Biochemist: Which surface are we covering on this NIL domain-containing protein from Zeaxanthinibacter? The binder is a nanobody, numbered sequentially along its chain rather than by an antibody scheme.

The target sequence is: MKVLAHVKDFSSISDKMKIQRNLSKIMNVRILDSDLHTQALTILCGNEFALEQAIRELDRIGLPATFQVLNGQKRSSERSPQPVI

The starting nanobody is: QVQLQESGGGLVQPGGSLRLSCAASGLPFSLLIMGWFRQAPGKEREFVAMILPGGSTTDYADSVKGRFTISRDNGKNTVYLQMDSLKPEDTAVYYCAASTIYTPRQRRPESYDSWGQGTQVTVSS

The two are predicted to dock like this:
Amino acid sequence: MKVLAHVKDFSSISDKMKIQRNLSKIMNVRILDSDLHTQALTILCGNEFALEQAIRELDRIGLPATFQVLNGQKRSSERSPQPVI
Amino acid sequence: QVQLQESGGGLVQPGGSLRLSCAASGLPFSLLIMGWFRQAPGKEREFVAMILPGGSTTDYADSVKGRFTISRDNGKNTVYLQMDSLKPEDTAVYYCAASTIYTPRQRRPESYDSWGQGTQVTVSS
Repeated sequence: MKVLAHVKDFSSISDKMKIQRNLSKIMNVRILDSDLHTQALTILCGNEFALEQAIRELDRIGLPATFQVLNGQKRSSERSPQPVI
Repeated sequence: QVQLQESGGGLVQPGGSLRLSCAASGLPFSLLIMGWFRQAPGKEREFVAMILPGGSTTDYADSVKGRFTISRDNGKNTVYLQMDSLKPEDTAVYYCAASTIYTPRQRRPESYDSWGQGTQVTVSS
């Protein structure tokens, strides 16, 4: 599952390195992108347990985040097309 | 938004059991983190139980662990709270809660953006 994380205290290159170092140790978690200016991470999690471990680890290192699963819905586009603005 | 409707509350004797249900609509249920909270008169709303969308990850308040079981049926868009060995201290209005956002503080009411109107549970002799 692809997950968007907002890390409210993500404010430095040091934070970026800390996130990369600590999340890379978690099984079934891969960082796809990190952006200091938007305070965002894009993470690939293999399952819900991996997501929970990523949440806990970011909290443990002082960089707590909120997470939303992306592309987890079935094809709702079989209804009307929906504007994205 | 997500709409939530609780049912199954009532009056029960100490040691008895109740099963609460909460039906959800408005968003795909398979995306919802579901929680149960309760509020006794004169007290703050407190965490009871939570279940992640996959259904295999749960969390319980210490005061209910071993007595209450949260479960979900994604085919019926419903979350359940099985309450066994009920005590007078369990008397409260029980609220169903939902969110699409995972937080490190999933026991906090602020982590949930959708709420039911509540169902009364009374445990009394």

Structural biologist: The target offers a helix bearing acidic E48, E52 and D59, hydrophobic F49, L51 and I55, and basic R56. Beside it lie a strand from T66 to V69 and loop residues K8, P64 and A65. All structures and binding effects here are computed, and confirming them would take experiments.

Biochemist: What happens with T100S, in the binder's CDR3?

Structural biologist: It comes out behind in the prediction. Serine keeps the hydroxyl and drops a methyl group, but neither this candidate nor the start is placed reliably on the target, so contacts cannot explain the difference.

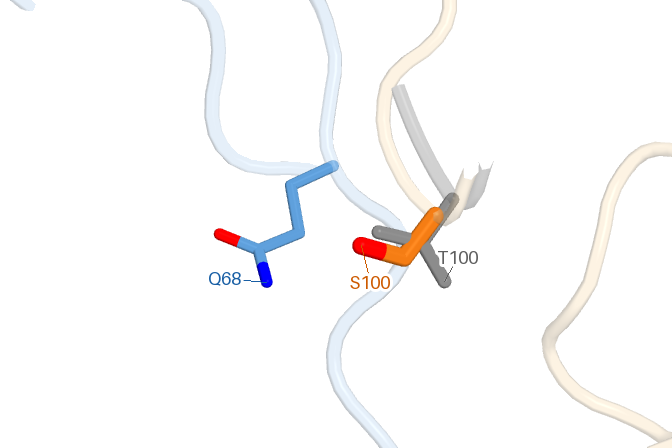
T100S is shown with target Q68, with the old side chain gray, the new one orange and target residues blue. Only one of the repeated predictions is pictured each time, with dashes for its possible hydrogen bonds; the text counts only contacts that most of the models share.

Biochemist: And G54I, in CDR2?

Structural biologist: Predicted affinity falls. A branched side chain may restrict a loop that needs glycine's flexibility, though the binding arrangement remains uncertain.

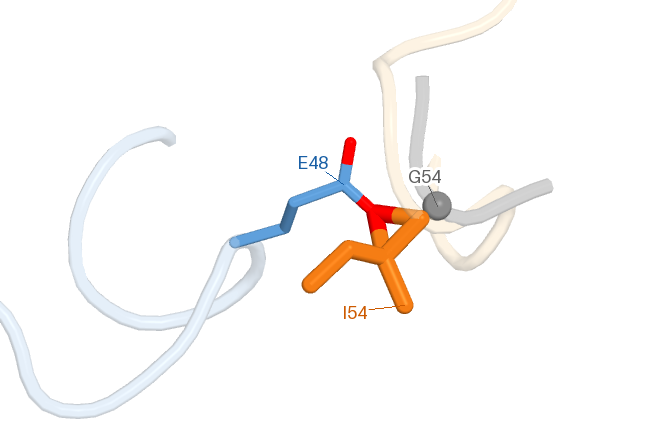
G54I is shown with target E48.

Biochemist: What about P28L, in CDR1?

Structural biologist: It is inferior to the start by the score. Leucine frees the backbone from proline's ring, but there is no dependable interface to interpret.

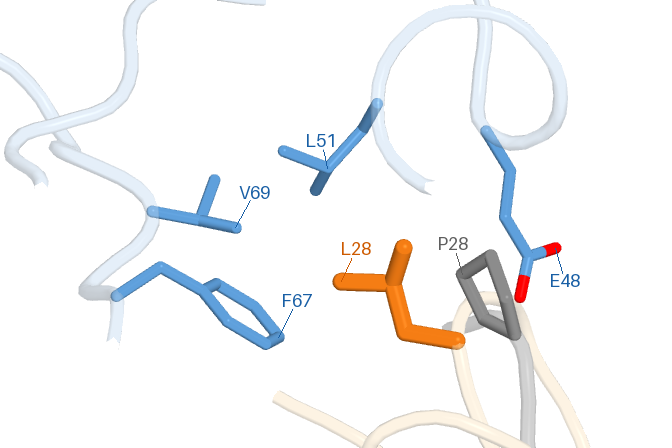
P28L is overlaid with target E48, L51, F67 and V69.

Biochemist: How does Q106R, in CDR3, fare?

Structural biologist: It is predicted to strengthen binding greatly. The nanobody now takes a defined position, with its R106 forming a salt bridge to target E52. A positive charge plausibly anchors it on the acidic helix as neutral glutamine could not. This becomes the best design so far.

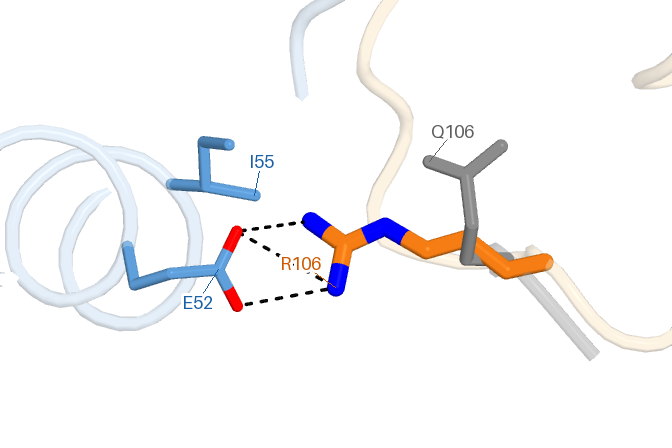
Q106R is shown with target E52 and I55.

Biochemist: Building on that, what does I101V do?

Structural biologist: The predicted effect is negative. Both side chains rest against target T66 on the strand, so the contacts offer no clear reason. The shorter valine may fill the space less well.

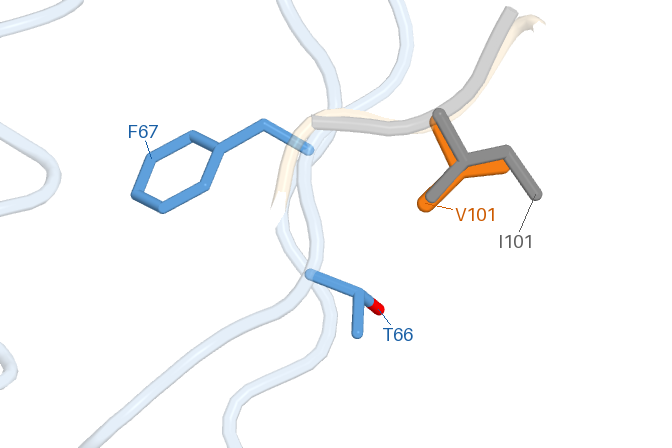
I101V appears with target T66 and F67.

Biochemist: What about L52M+T57P+Y102L?

Structural biologist: Predicted affinity falls sharply, and the placement becomes uncertain. Beforehand, binder L52 lies against target E48 and E52, which binder T57 only grazes. Binder Y102 nestles against target L51, I55 and F67, making a backbone-to-backbone hydrogen bond with F67. Losing that aromatic ring could be costly, as could proline in CDR2, but their effects cannot be separated.

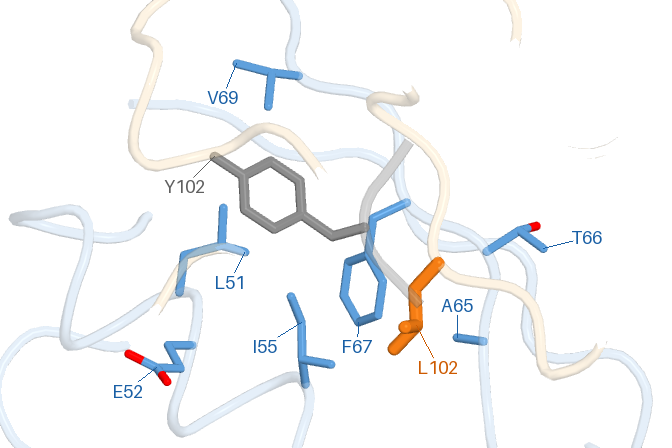
Y102L is shown with target residues including L51, I55 and F67.

Biochemist: And I33G, in CDR1?

Structural biologist: It comes out far behind in the prediction, with no reliable docking. Binder I33 has no consistent target contact, so I infer that it supports the binding loops from within the nanobody.

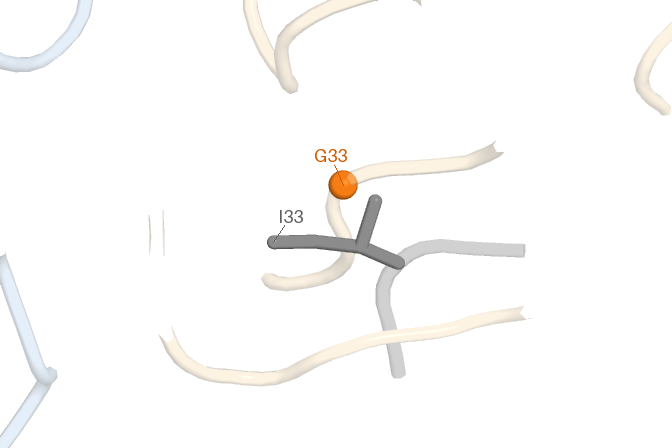
I33G is shown with no target residue close enough to draw.

Biochemist: How about L52M+I101V+Y102L?

Structural biologist: That candidate is far inferior by the score. Binder L102 keeps the backbone bond and contact with target F67 but loses tyrosine's reach to L51 and I55, while binder M52 only skims the helix. Binder V101 adds target Q68, and binder S56 hydrogen-bonds to target E48, but binder R106 approaches the similarly charged target R56. Poorer helix packing and repulsion may outweigh the gains.

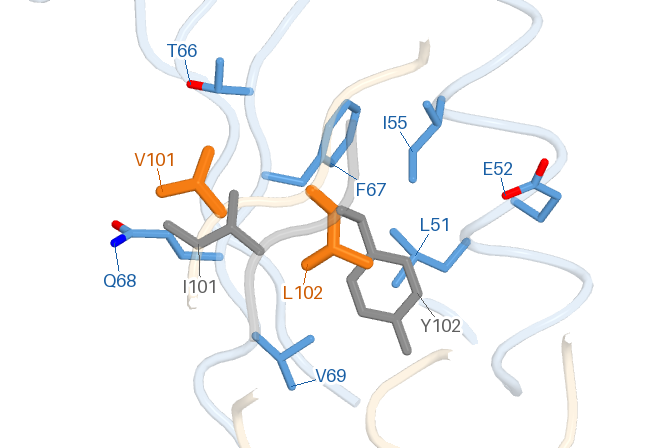
Y102L and I101V appear with target residues including L51, I55, T66, F67 and Q68.

Biochemist: What does L52Y+P53R+G54K do in CDR2?

Structural biologist: It is predicted to weaken binding greatly, leaving no settled arrangement. Previously, binder L52, P53 and G54 all meet target E48, with G54 making a backbone hydrogen bond. Positive charges might seem suited to that acid, but these larger side chains may crowd the loop.

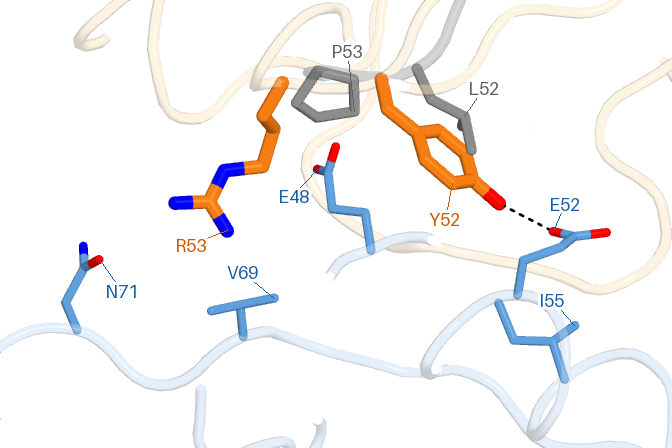
L52Y and P53R are shown with target residues including E48, E52 and I55.

Biochemist: And S56I by itself?

Structural biologist: The predicted effect is strongly negative. Binder S56 has no lasting contact, whereas the nanobody now shifts so that its G54, G55 and I56 backbones hydrogen-bond to target E52, and its L31 meets target M1. However, binder L52 and G54 lose target E48, and binder I101 leaves target T66. The exchange apparently does not pay.

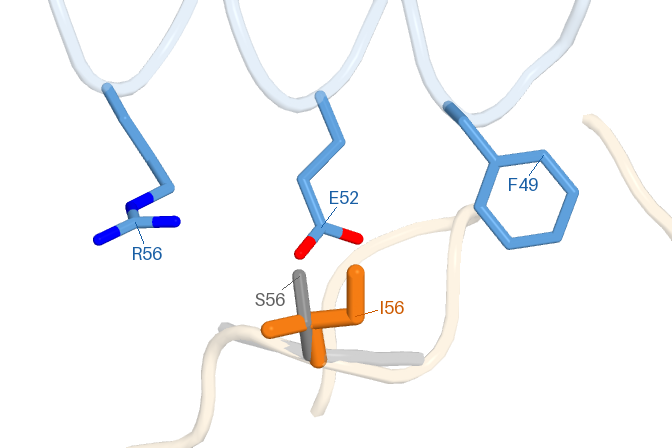
S56I is overlaid with target F49, E52 and R56.

Biochemist: What about P53V+Y102H+T103E?

Structural biologist: Predicted affinity falls steeply, and no trustworthy placement remains. Binder P53 originally brushes target E48, and binder T103 brushes target I55, A65 and T66. A smaller, more polar histidine and a charged glutamate may suit the hydrophobic patch around binder Y102 poorly, though no change is isolated.

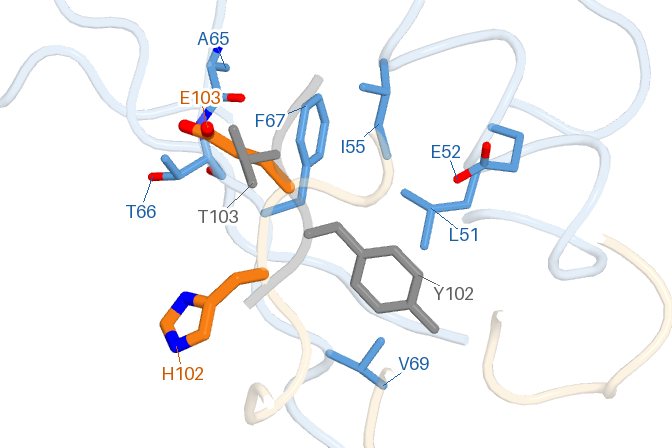
Y102H and T103E are overlaid with target residues including L51, I55, A65, T66 and F67.

Biochemist: How does R106W compare?

Structural biologist: It comes out far behind in the prediction. Tryptophan cannot make the salt bridge to target E52, and the docking becomes uncertain, as with glutamine. That suggests charge matters here more than bulk.

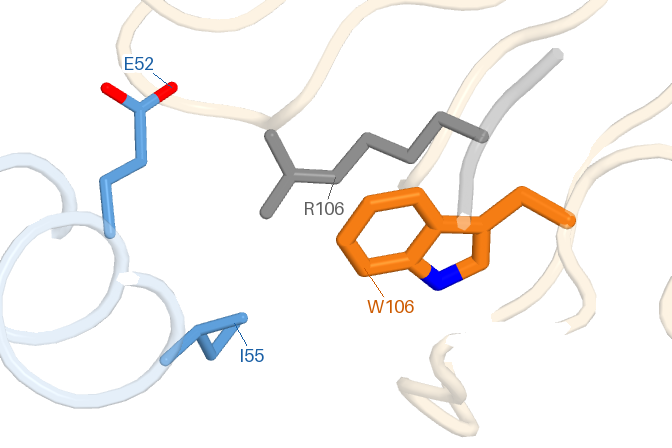
R106W is shown with target E52 and I55.

Biochemist: And P53D?

Structural biologist: It is predicted to weaken binding substantially, with no dependable placement. Aspartate puts a negative charge where proline lightly meets target E48, so repulsion is plausible, as is an altered loop shape.

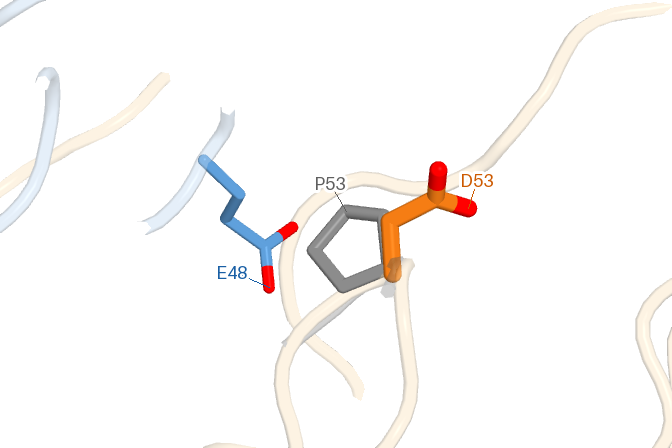
P53D is overlaid with target E48.

Biochemist: What happens with P53I+S56I+T57W?

Structural biologist: Predicted affinity rises. Positions with little or no contact now engage the helix: binder I53 presses against target E48 and L51, binder I56 against target F49, and binder W57 against target E52 and R56. The nanobody shifts, its backbone from G54 through W57 hydrogen-bonds to target E52, and its P104 reaches target P64. Binder L52 and G54 again give up target E48, and binder I101 loses target T66.

Since S56I alone is unfavorable, its neighbors probably supply packing that makes the shift worthwhile. These changes join Q106R in the best design so far.

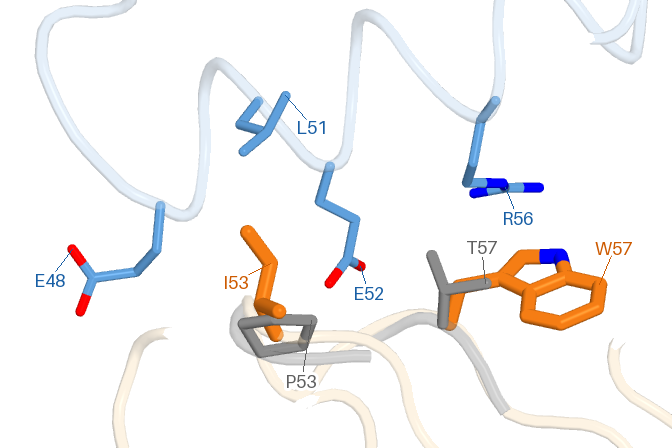
T57W and P53I are overlaid with target E48, L51, E52 and R56.

Biochemist: On that background, what does S30D do in CDR1?

Structural biologist: It is predicted to strengthen binding greatly. Serine only grazes target E48, and aspartate puts a like charge near it, so the local contact does not explain the gain. Elsewhere, binder L32 settles against target L51 and F67, and binder L52 gains target I55. The benefit may come indirectly from that hydrophobic packing. S30D is carried forward.

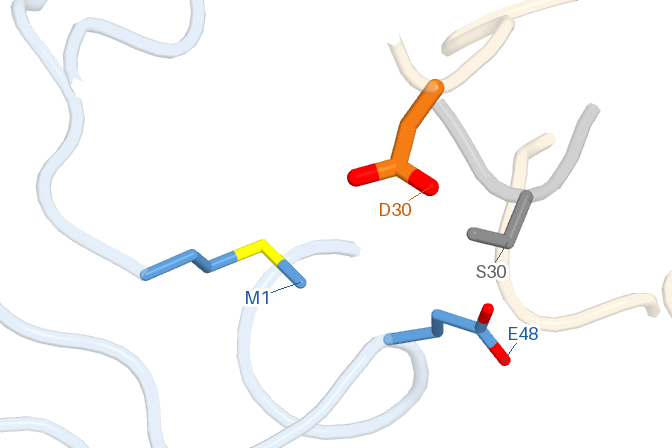
S30D is overlaid with target M1 and E48.

Biochemist: What about L52F?

Structural biologist: It is far inferior to the best design so far by the score. Phenylalanine keeps leucine's contacts with target E52 and I55 and adds L51, but the nanobody moves. Binder I101, Y102 and P104 gain target Q68, L51 and D59, respectively, while binder L32 loses target L51 and F67, and binder I53 loses target L51. The ring seems to displace useful neighbors.

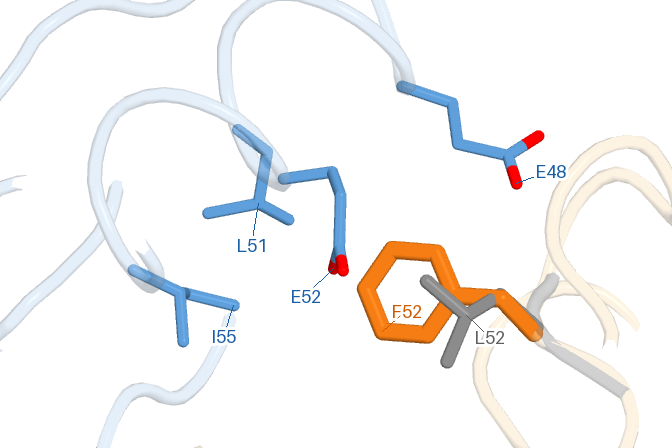
L52F is overlaid with target E48, L51, E52 and I55.

Biochemist: And W57Q?

Structural biologist: Predicted affinity falls markedly. Tryptophan lies across target E52 and R56 and bonds to E52 through its backbone, whereas glutamine merely brushes E52. Binder L52 also loses target I55. The broad ring probably steadies the loop against those long target side chains.

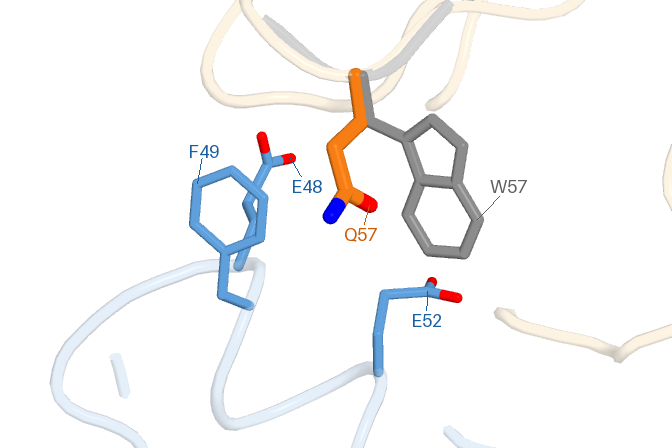
W57Q is overlaid with target E48, F49 and E52.

Biochemist: What about W57T, restoring the original residue?

Structural biologist: The predicted effect is strongly negative, and the placement is no longer reliable. Small threonine presumably cannot cover target E52 and R56. This isolates tryptophan's importance in the present background.

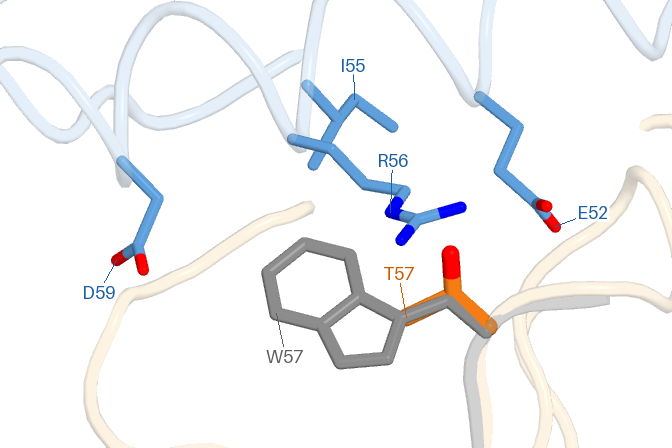
W57T is overlaid with target E52, I55, R56 and D59.

Biochemist: Which design is best overall?

Structural biologist: S30D+P53I+S56I+T57W+Q106R comes out far ahead of the start in the prediction, with a confidently modelled interface.

Its sequence is: QVQLQESGGGLVQPGGSLRLSCAASGLPFDLLIMGWFRQAPGKEREFVAMILIGGIWTDYADSVKGRFTISRDNGKNTVYLQMDSLKPEDTAVYYCAASTIYTPRRRRPESYDSWGQGTQVTVSS

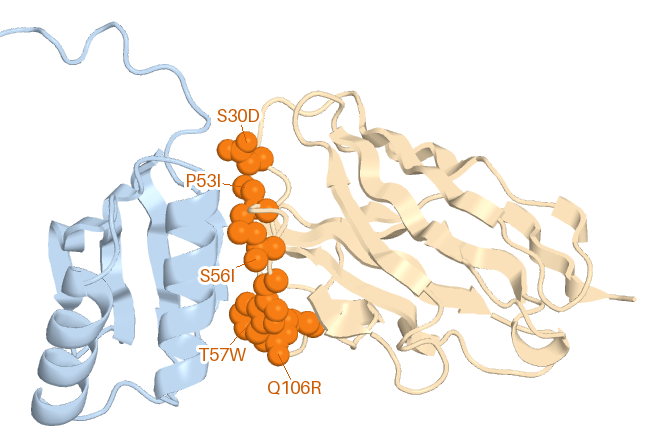
The final complex shows the target in pale blue and the binder in pale orange, with side chains that differ from the start as orange spheres.

Biochemist: So what does this target want from a binder?

Structural biologist: The predictions favor a CDR2 whose backbone, from G54 through W57, hydrogen-bonds to target E52, surrounded by fitted hydrophobic side chains: leucine at 52, tryptophan at 57 and, in that company, isoleucines at 53 and 56. Binder L32 and aromatic Y102 together cover target L51, I55 and F67, with Y102 also bonding to the strand's backbone. Binder P104 rests on target P64 and A65, and framework N74 hydrogen-bonds to target E48.

They also favor a positive residue at binder 106, whose salt bridge ends up with target D59 rather than E52. Like charges are tolerated between binder D30 and target E48, and between binder R105 and target K8, without evidence that those pairings help.

On the binder, the predictions argue against shrinking I33 or W57, putting an aromatic ring at 52 or an acid at 53, removing the charge at 106, or introducing I56 alone. Replacing G54 or Y102 also looks unfavorable, though Y102 changes only in combinations. Above all, they favor new contacts that preserve the hydrophobic cover across the target's helix and strand.